Fitting a nanobody to a helical surface of mixed chemistry

A surface that mixes hydrocarbon with charge poses a double problem for a binder. Nonpolar side chains gain from being covered, while charged and polar groups are costly to take out of water unless they find a new partner. The site here was such a surface, with leucines, isoleucine, methionine and phenylalanine displayed on helices among several arginines. It belonged to a protein from Candidatus Acetothermia bacterium, annotated as containing the C-terminal subdomain of the tRNA uridine 5-carboxymethylaminomethyl modification enzyme.

Target sequence, possibly a single domain of that protein: MRSEAEIEAKYAGYLAQQERAIKRLRRLEELAIPKDIDYTMFSSLSVEGRELLSRVRPRSFGQATRIPGVSQADLSMFAIYLRR

Starting nanobody: QVQLVETGGGLVQAGGSLRLSCAASGRTSSIKIMAWFRQAPGTEREFVALIVKNGLSDYADSVKGRFVISRDNDKNMAYLQMNSLKSEDTAIYYCGALNELYFLLLYEENGYDYWGQGTQVTVSS

This is the structural model for those sequences.
């Protein structure tokens, strides 16, 4: 099982070379989060992720990625939800 | 560890439909996401659709509204229903499986741990 740091290191070089991936990252970071979003409805997020997101109430996905303690798994599920 | 096998490709006229199937075997309990990517000659493998174990799904903009991804967790199957096919949908379609989640990698071929051999879809005009 790879750690989050190992996954990030493995793919950093790929992302630097891929204009499409860079544009996708920018679009993801700019996704707006509704002000009145109800995080208790997200069974796909961990309990800890829901609590942190509810407390901080980020306004964009980019802000959510910077919250200490929100896991990559939580961020992945949240990104899929926001992008649908 | 995990083997993926695609079926259902073939030749179809524009406007037609095809259903692709992907069978997973081996250590399938660790699979969190199954996805379809495609590759046309001279291009990189590009994201088409993904589906999470809980049924949450997403699509590339170019196929949204025309393609439907689904999965049967009990049979370890993923499906891609392709409707209103266009000539630009012509490609080899690959099934991928992803065990570990990182949001930057969900839509990139390099993020997927396992791949099938691919199945050709050809859309004639």
């Amino acid at each position: 099982m790879r750690s989050e740091a190992e996954i990030e290191a493995k793919y950093a070089g790929y992302l630097a070379q891929q204009e499409r991936a860079i544009k996708r990252l920018r679009r993801l970071e700019e996704l707006a989060i509704p002000k009145d979003i109800d995080y208790t409805m997200f069974s796909s997020l961990s309990v800890e992720g829901r609590e942190l997101l509810s407390r901080v109430r980020p306004r964009s996905f980019g802000q959510a990625t910077r919250i200490p303690g929100v896991s990559q798994a939580d961020l992945s599920m949240f990104a899929i939800y926001l992008r649908r | 560890q995990v083997q993926l096998v695609e079926t259902g490709g073939g030749l179809v006229q524009a406007g037609g439909s095809l259903r692709l199937s992907c069978a997973a075997s081996g250590r399938t309990s660790s699979i969190k996401i199954m996805a379809w990517f495609r590759q046309a000659p001279g291009t990189e493998r590009e994201f088409v659709a993904l589906i999470v174990k809980n049924g949450l799904s997403d699509y590339a903009d170019s196929v949204k509204g025309r393609f439907v991804i689904s999965r049967d967790n009990d049979k370890n199957m993923a499906y891609l229903q392709m409707n209103s096919l266009k000539s630009e949908d012509t490609a080899i379609y690959y099934c991928g499986a992803l065990n570990e989640l990182y949001f930057l990698l969900l839509y990139e071929e390099n993020g997927y741990d396992y791949w099938g051999q691919g199945t050709q879809v050809t859309v004639s005009s």

All structures and binding outcomes described here were predicted by computer rather than measured. Residues are numbered sequentially along each chain, without an antibody numbering scheme.

The starting nanobody laid CDR2 against the target's Met77, Ile80, Arg83 and Arg84, while CDR3 reached from Arg24 and Leu25 across Phe61 and Thr65 to the helix running from Gln72 to Arg83. The binder's Glu44, Asp58 and Glu108 formed salt bridges with the target's Arg20, Arg83 and Arg24, respectively. Each variant was compared with its parent, the best design up to that point.

Changing the binder's Leu50 to Asp, in CDR2, greatly reduced predicted binding. Leucine had rested against the target's Ile80, and the variant could not be placed on the target with confidence. A carboxylate beside an isoleucine would lose water without gaining a partner, which probably explained the loss. The starting design remained the parent.

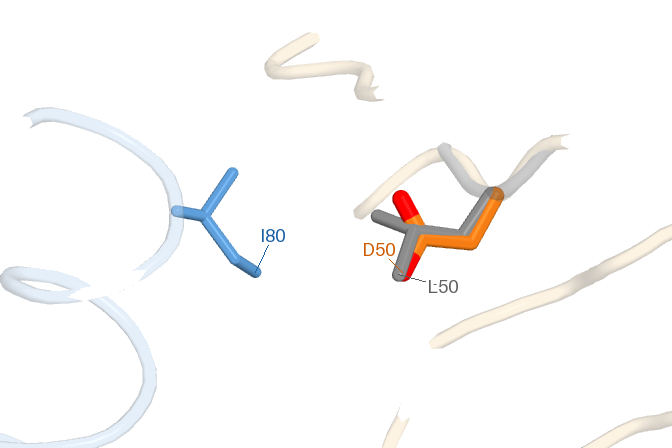
Leu50 to Asp, overlaid on the parent's pose near target Ile80, with the old side chain in gray, the new one in orange and target residues in blue. Each close-up shows one of several predicted models, with close polar atoms joined by dashes; the discussion ignores those that don't recur across predictions.

Replacing Leu56 with Phe, also in CDR2, sharply reduced predicted binding. The leucine had touched the target's Ile80 and Arg84, whereas no reliable complex emerged with phenylalanine. Both side chains are nonpolar, so the likelier difficulty was fitting a larger, rigid ring into the same space. The replacement was dropped.

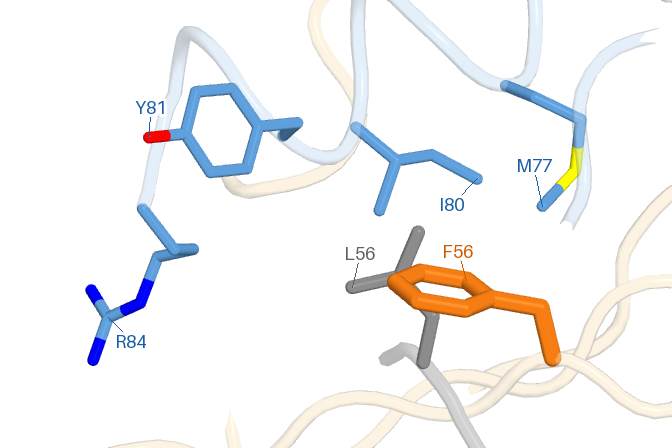
Leu56 to Phe, with target Met77, Ile80, Tyr81 and Arg84.

Leu104 to Arg and Tyr107 to Glu were made together in CDR3, and predicted binding was much reduced. In the parent, Leu104 lay against the target's Leu25, and Tyr107 against Arg24 and Arg83. The variant had no dependable pose and was discarded. It put charges in place of two packing side chains, one of them a positive charge near an arginine-rich helix, but the blame could not be divided between them.

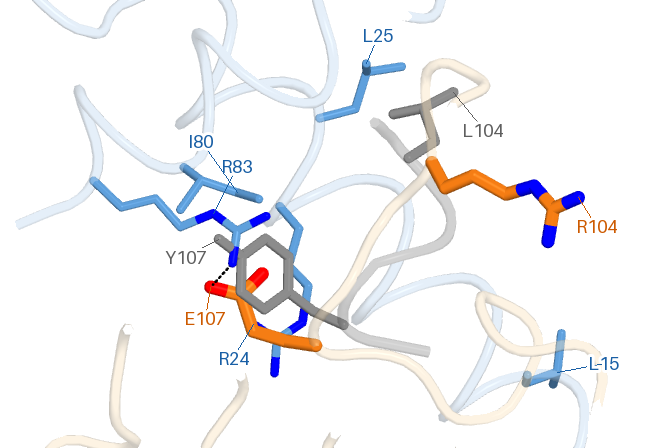
Leu104 to Arg and Tyr107 to Glu, with target Leu15, Arg24, Leu25, Ile80 and Arg83.

With Ser57 to Pro in CDR2 and Phe103 to Trp in CDR3, predicted binding was improved. Position 57 only grazed the target's Ile80 and Arg84, before and after. Phe103 had sat among the target's Phe61, Thr65, Gln72, Leu75 and Ser76. Tryptophan gave up the packing against Gln72 but extended to Leu25 and Leu28, keeping a backbone hydrogen bond to Ser76, and the binder's Tyr107 also gained contact with Leu28. The broader ring plausibly filled this largely nonpolar pocket better, although proline might have helped by stiffening its loop. This variant became the parent, carrying both replacements.

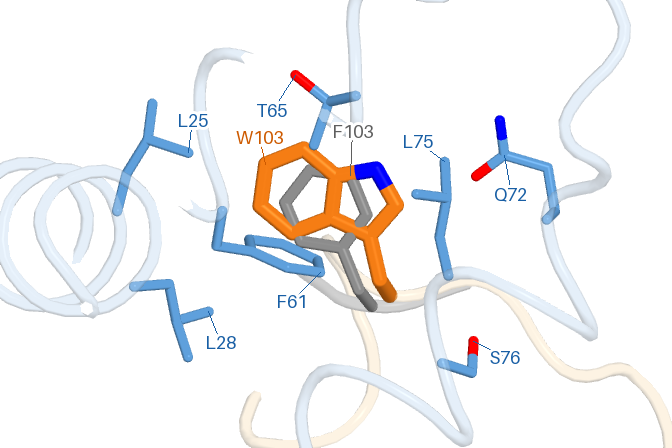
Phe103 to Trp, with target Leu25, Leu28, Phe61, Thr65, Gln72, Leu75 and Ser76.

Predicted binding was greatly reduced when Tyr107 was changed to Ala. The tyrosine had spanned the target's Leu28 and Arg83, and without it the position of the nanobody became uncertain. An aromatic ring can lie against both a leucine and the long side chain of an arginine, and a methyl group was presumably too small to do either here. Tyrosine was retained.

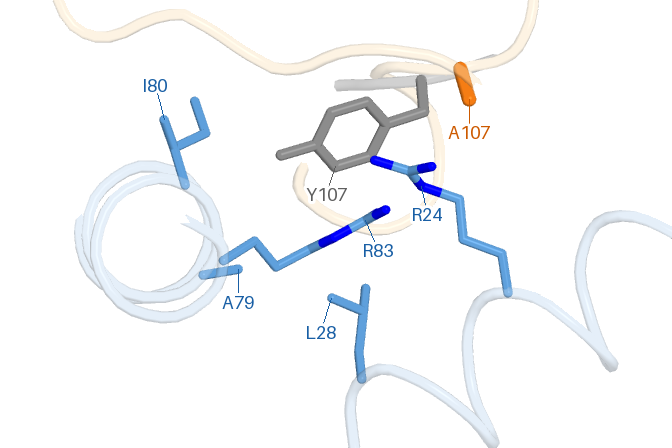
Tyr107 to Ala, with target Arg24, Leu28, Ala79, Ile80 and Arg83.

The neighboring replacement, Leu106 to Tyr, also left predicted binding far below that of the parent. Leucine had fitted against the target's Ser76 and Ile80, one helical turn apart, while the tyrosine variant yielded no trustworthy arrangement. A side chain held close to a helix may have had no room for a ring and its hydroxyl. Leu106 stayed.

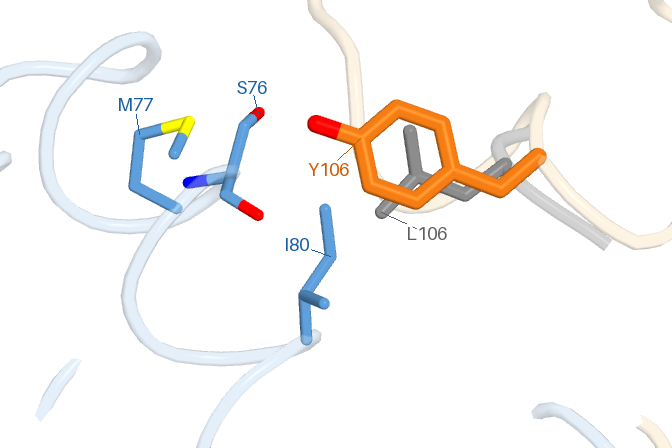
Leu106 to Tyr, with target Ser76, Met77 and Ile80.

Leu98 to Met, near the base of CDR3, improved predicted binding. Neither residue made lasting contact with the target, so direct contacts did not explain the gain. Farther along the loop, Trp103 acquired a backbone hydrogen bond to the target's Gln72, and Tyr102 lost one to Ser76. The flexible methionine may have let the loop settle slightly differently. It was carried forward in the new parent.

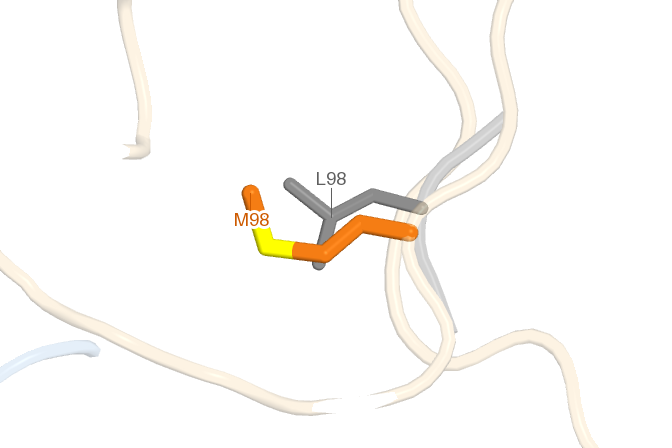
Leu98 to Met, with no target residue close enough to be drawn.

Exchanging Trp103 for Asn greatly reduced predicted binding. The packing against the target's Leu25, Leu28, Phe61, Thr65, Leu75 and Ser76 disappeared, as did the hydrogen bond to Gln72, leaving only the backbone bond to Ser76. Elsewhere, the binder's Asn54 and Leu101 formed hydrogen bonds with the target's Ser44 and Ala73, Leu104 reached Phe61, and Tyr102 lost contact with Gln72. The new contacts apparently could not make up for a small polar amide in a nonpolar pocket, and the variant was set aside.

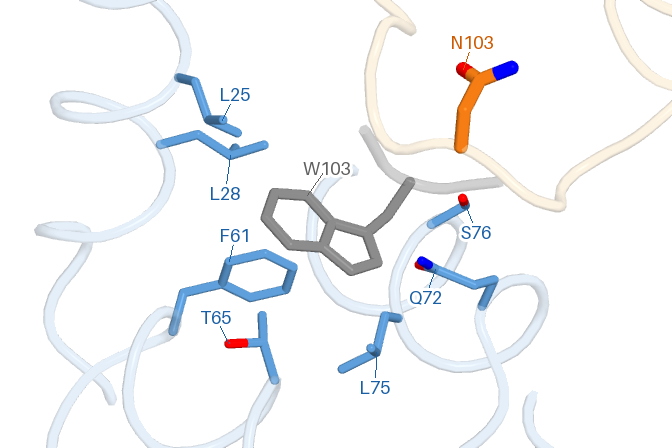
Trp103 to Asn, with target Leu25, Leu28, Phe61, Thr65, Gln72, Leu75 and Ser76.

Predicted binding was improved by Leu104 to Glu. Like leucine, the glutamate lay against the target's Leu25, but it added a hydrogen bond to Gln72. The binder's Trp103 gained contact with the target's Glu29, while Tyr107 lost contact with Arg24. Glutamate has a short hydrocarbon stem and a polar tip, which seemed to suit a spot between a leucine and a glutamine. The variant became the parent.

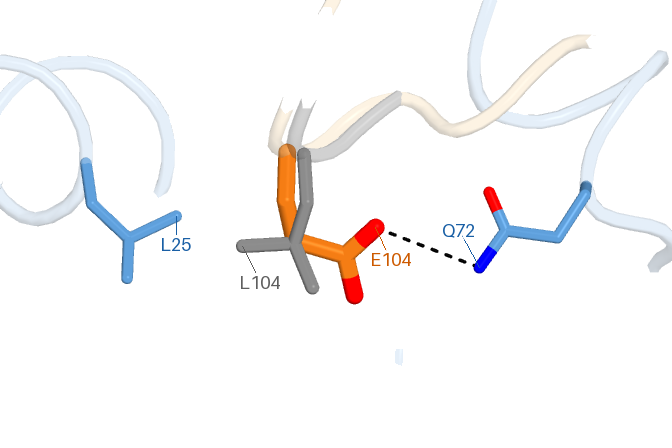
Leu104 to Glu, with target Leu25 and Gln72.

Shortening Glu109 to Asp in CDR3 left predicted binding essentially unchanged. Neither side chain engaged the target steadily, and the negative charge was preserved, so there was probably little to gain or lose. The parent kept Glu109.

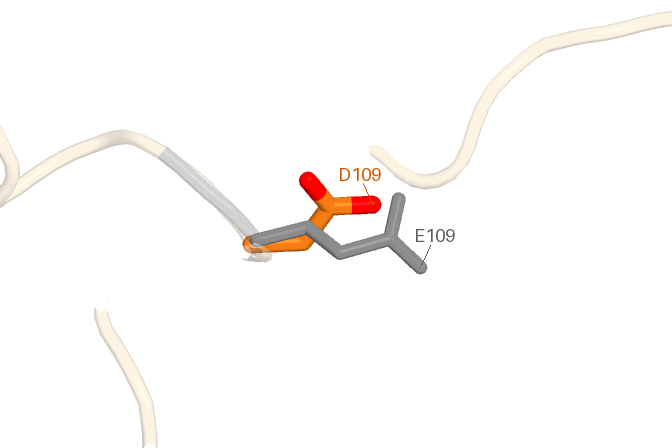
Glu109 to Asp, with no target residue near enough to appear.

With Leu56 changed to Val, predicted binding was again about the same. Valine still touched the target's Arg84 but no longer reached Ile80, suggesting that this particular contact with Ile80 was dispensable. Taken with the phenylalanine result, it implied that position 56 tolerated a smaller aliphatic group more readily than a bulky ring. With no clear gain, leucine was kept.

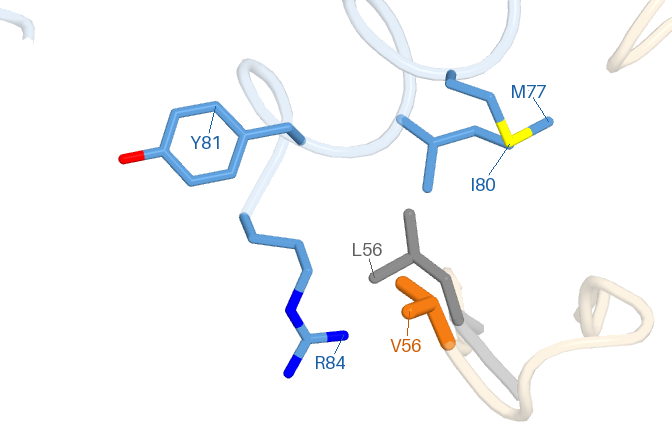
Leu56 to Val, with target Met77, Ile80, Tyr81 and Arg84.

Tyr107 to Arg caused a large reduction in predicted binding. In this parent the tyrosine contacted the target's Leu28 and Arg83 and also made a hydrogen bond to Arg83. The arginine variant had no well-defined binding mode and was rejected. Repulsion from Arg83 may have contributed, but alanine had fared similarly without a charge, so losing the ring could have been enough.

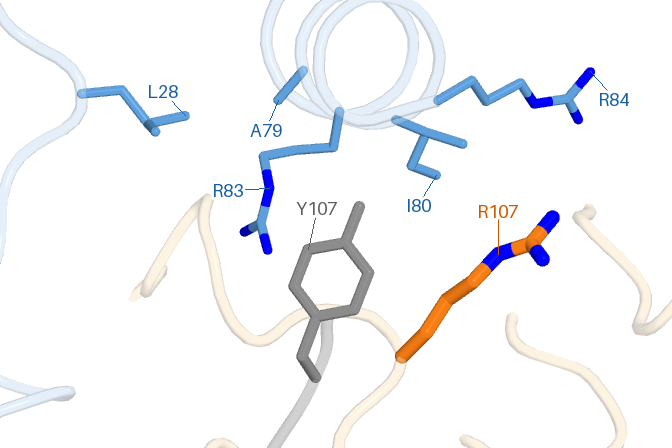
Tyr107 to Arg, with target Leu28, Ala79, Ile80, Arg83 and Arg84.

Returning Trp103 to Phe reduced predicted binding, though less severely than asparagine had. Phenylalanine kept the backbone hydrogen bonds and much of the pocket, and it leaned on the target's Gln72, but it missed Leu28 and Glu29. The binder's Tyr107 lost Leu28 as well, while Val52 and Leu56 picked up the target's Ile80 and Tyr81, respectively. Because Pro57 was present on both sides of this comparison, it isolated a benefit of tryptophan, probably from its longer reach. Trp103 was retained.

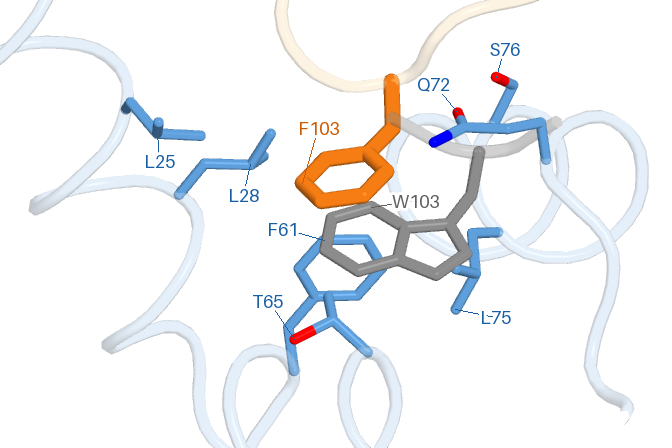
Trp103 to Phe, with target Leu25, Leu28, Phe61, Thr65, Gln72, Leu75 and Ser76.

When Tyr107 was replaced with Gln, predicted binding was steeply reduced. No convincing complex remained in which to look for the former contacts with the target's Leu28 and Arg83. Glutamine is neutral and can form hydrogen bonds, so those properties alone seemed insufficient. Like alanine and arginine, it lacked tyrosine's aromatic ring. The parent was kept.

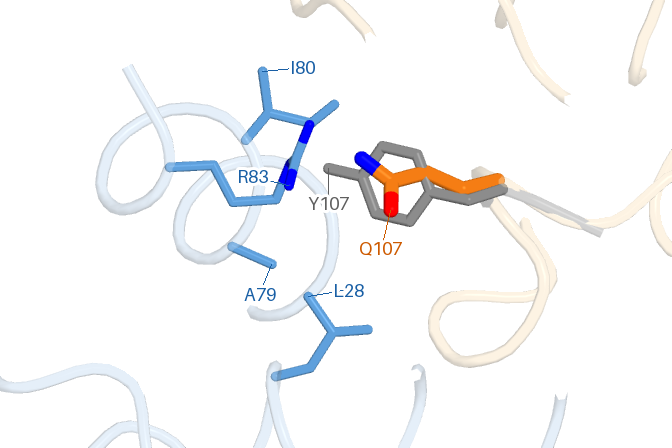
Tyr107 to Gln, overlaid on the parent's pose, with target Leu28, Ala79, Ile80 and Arg83.

Ile33 to Arg, in CDR1, greatly reduced predicted binding. Isoleucine had only brushed the target's Ile80, and arginine found no stable partner. However, the binder's Leu50 lost its contact with Ile80, and Glu104 lost its hydrogen bond to the target's Gln72. Ile33 may therefore have supported the neighboring loops in a way that a long, charged side chain disturbed. The replacement was not adopted.

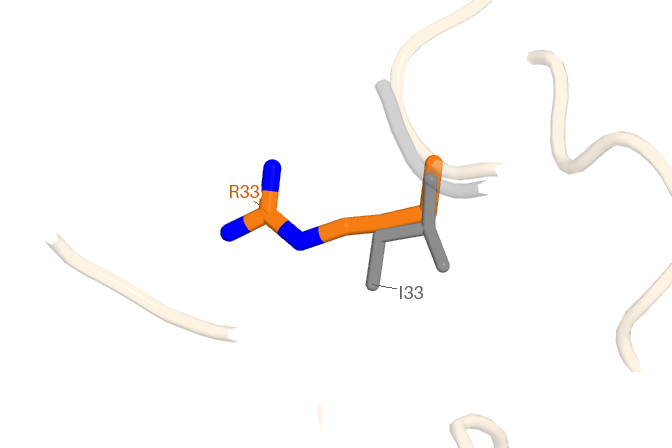
Ile33 to Arg, with the parent overlaid on the variant's pose and no target residue close enough to be drawn.

A change from Trp103 to Ser left predicted binding much reduced. Tryptophan had filled the space lined by the target's Leu25, Leu28, Phe61 and Leu75, and with serine no pose could be assigned reliably. As with asparagine, a small polar group would have left that pocket largely empty. The parent kept its tryptophan.

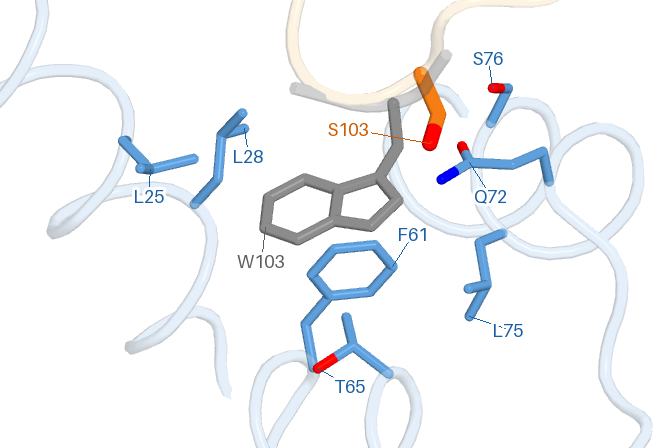
Trp103 to Ser, overlaid on the parent's pose, with target Leu25, Leu28, Phe61, Thr65, Gln72, Leu75 and Ser76.

Combining Asp58 to Tyr in CDR2 with Tyr107 to Glu produced a large reduction in predicted binding. Both original residues had held the target's Arg83, the aspartate through a salt bridge and the tyrosine through packing and a hydrogen bond. The variant still offered an acid and a ring, but in exchanged positions, and its placement was unresolved. Since other losses of Tyr107 had been so costly, this said little about Asp58 alone. Neither replacement was kept.

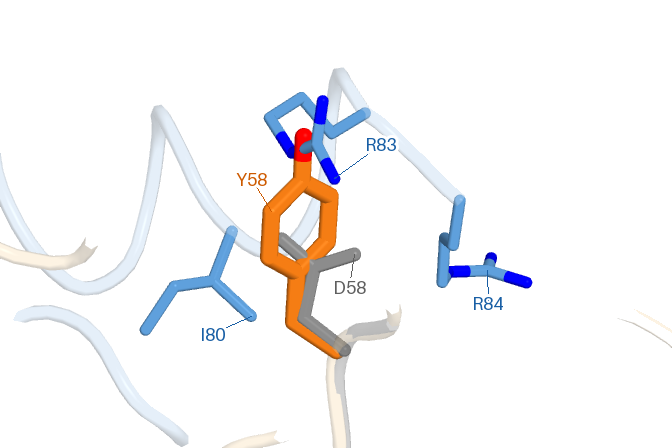
Asp58 to Tyr, overlaid on the parent's pose, with target Ile80, Arg83 and Arg84.

Asp58 to Ile, together with Tyr102 to Gln in CDR3, greatly reduced predicted binding. Isoleucine could not form the aspartate's salt bridge with the target's Arg83, and glutamine removed the ring that had lain against the target's Gln72. No credible complex was obtained, and either loss, or both, might have been responsible. The parent stood.

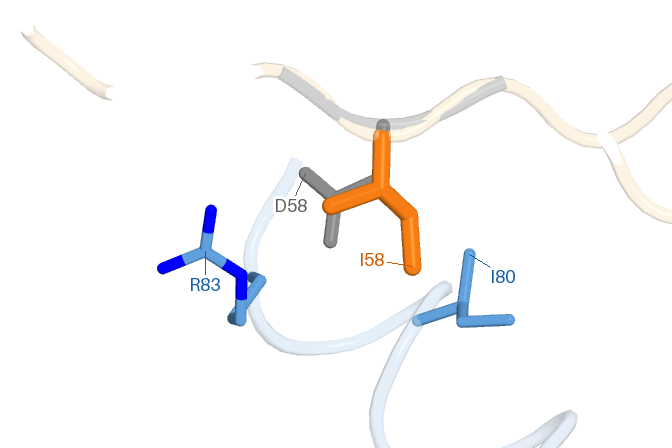
Asp58 to Ile, overlaid on the parent's pose, with target Ile80 and Arg83.

The best design overall carried Ser57 to Pro, Leu98 to Met, Phe103 to Trp and Leu104 to Glu. Its predicted binding was greatly improved over that of the starting nanobody, and its interface was modelled with confidence.

Final nanobody: QVQLVETGGGLVQAGGSLRLSCAASGRTSSIKIMAWFRQAPGTEREFVALIVKNGLPDYADSVKGRFVISRDNDKNMAYLQMNSLKSEDTAIYYCGAMNELYWELLYEENGYDYWGQGTQVTVSS

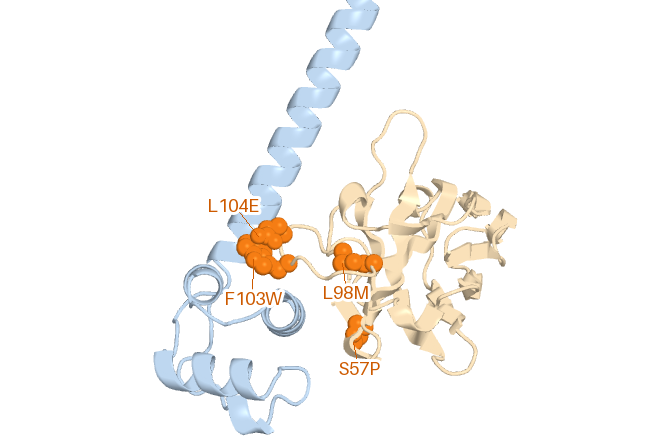
The whole final complex, with the target in pale blue, the binder in pale orange and the side chains that differ from the start as orange spheres.

For this target, the predictions favored an interface built around two aromatic residues in CDR3. Position 103 did best with tryptophan in the pocket around the target's Leu25, Leu28, Phe61 and Leu75. Phenylalanine was second best, and small polar residues were heavily penalized. Position 107 needed tyrosine between the target's Leu28 and Arg83, with alanine, arginine and glutamine all poor substitutes. At position 104, glutamate was preferred to leucine, covering Leu25 while bonding to Gln72.

Around the target's Ile80, the predictions favored aliphatic side chains of moderate size: leucine at binder positions 50 and 106, leucine or valine at 56, and isoleucine at 33. They argued against aspartate at 50, arginine at 33, and aromatic rings at 56 or 106. Methionine was favored at 98, apparently indirectly, while the contribution of Pro57 was never separated out. The binder's Glu44, Asp58 and Glu108 kept their salt bridges to the target's Arg20, Arg83 and Arg24 and, like Tyr102, looked worth preserving, although none of these residues was tested alone.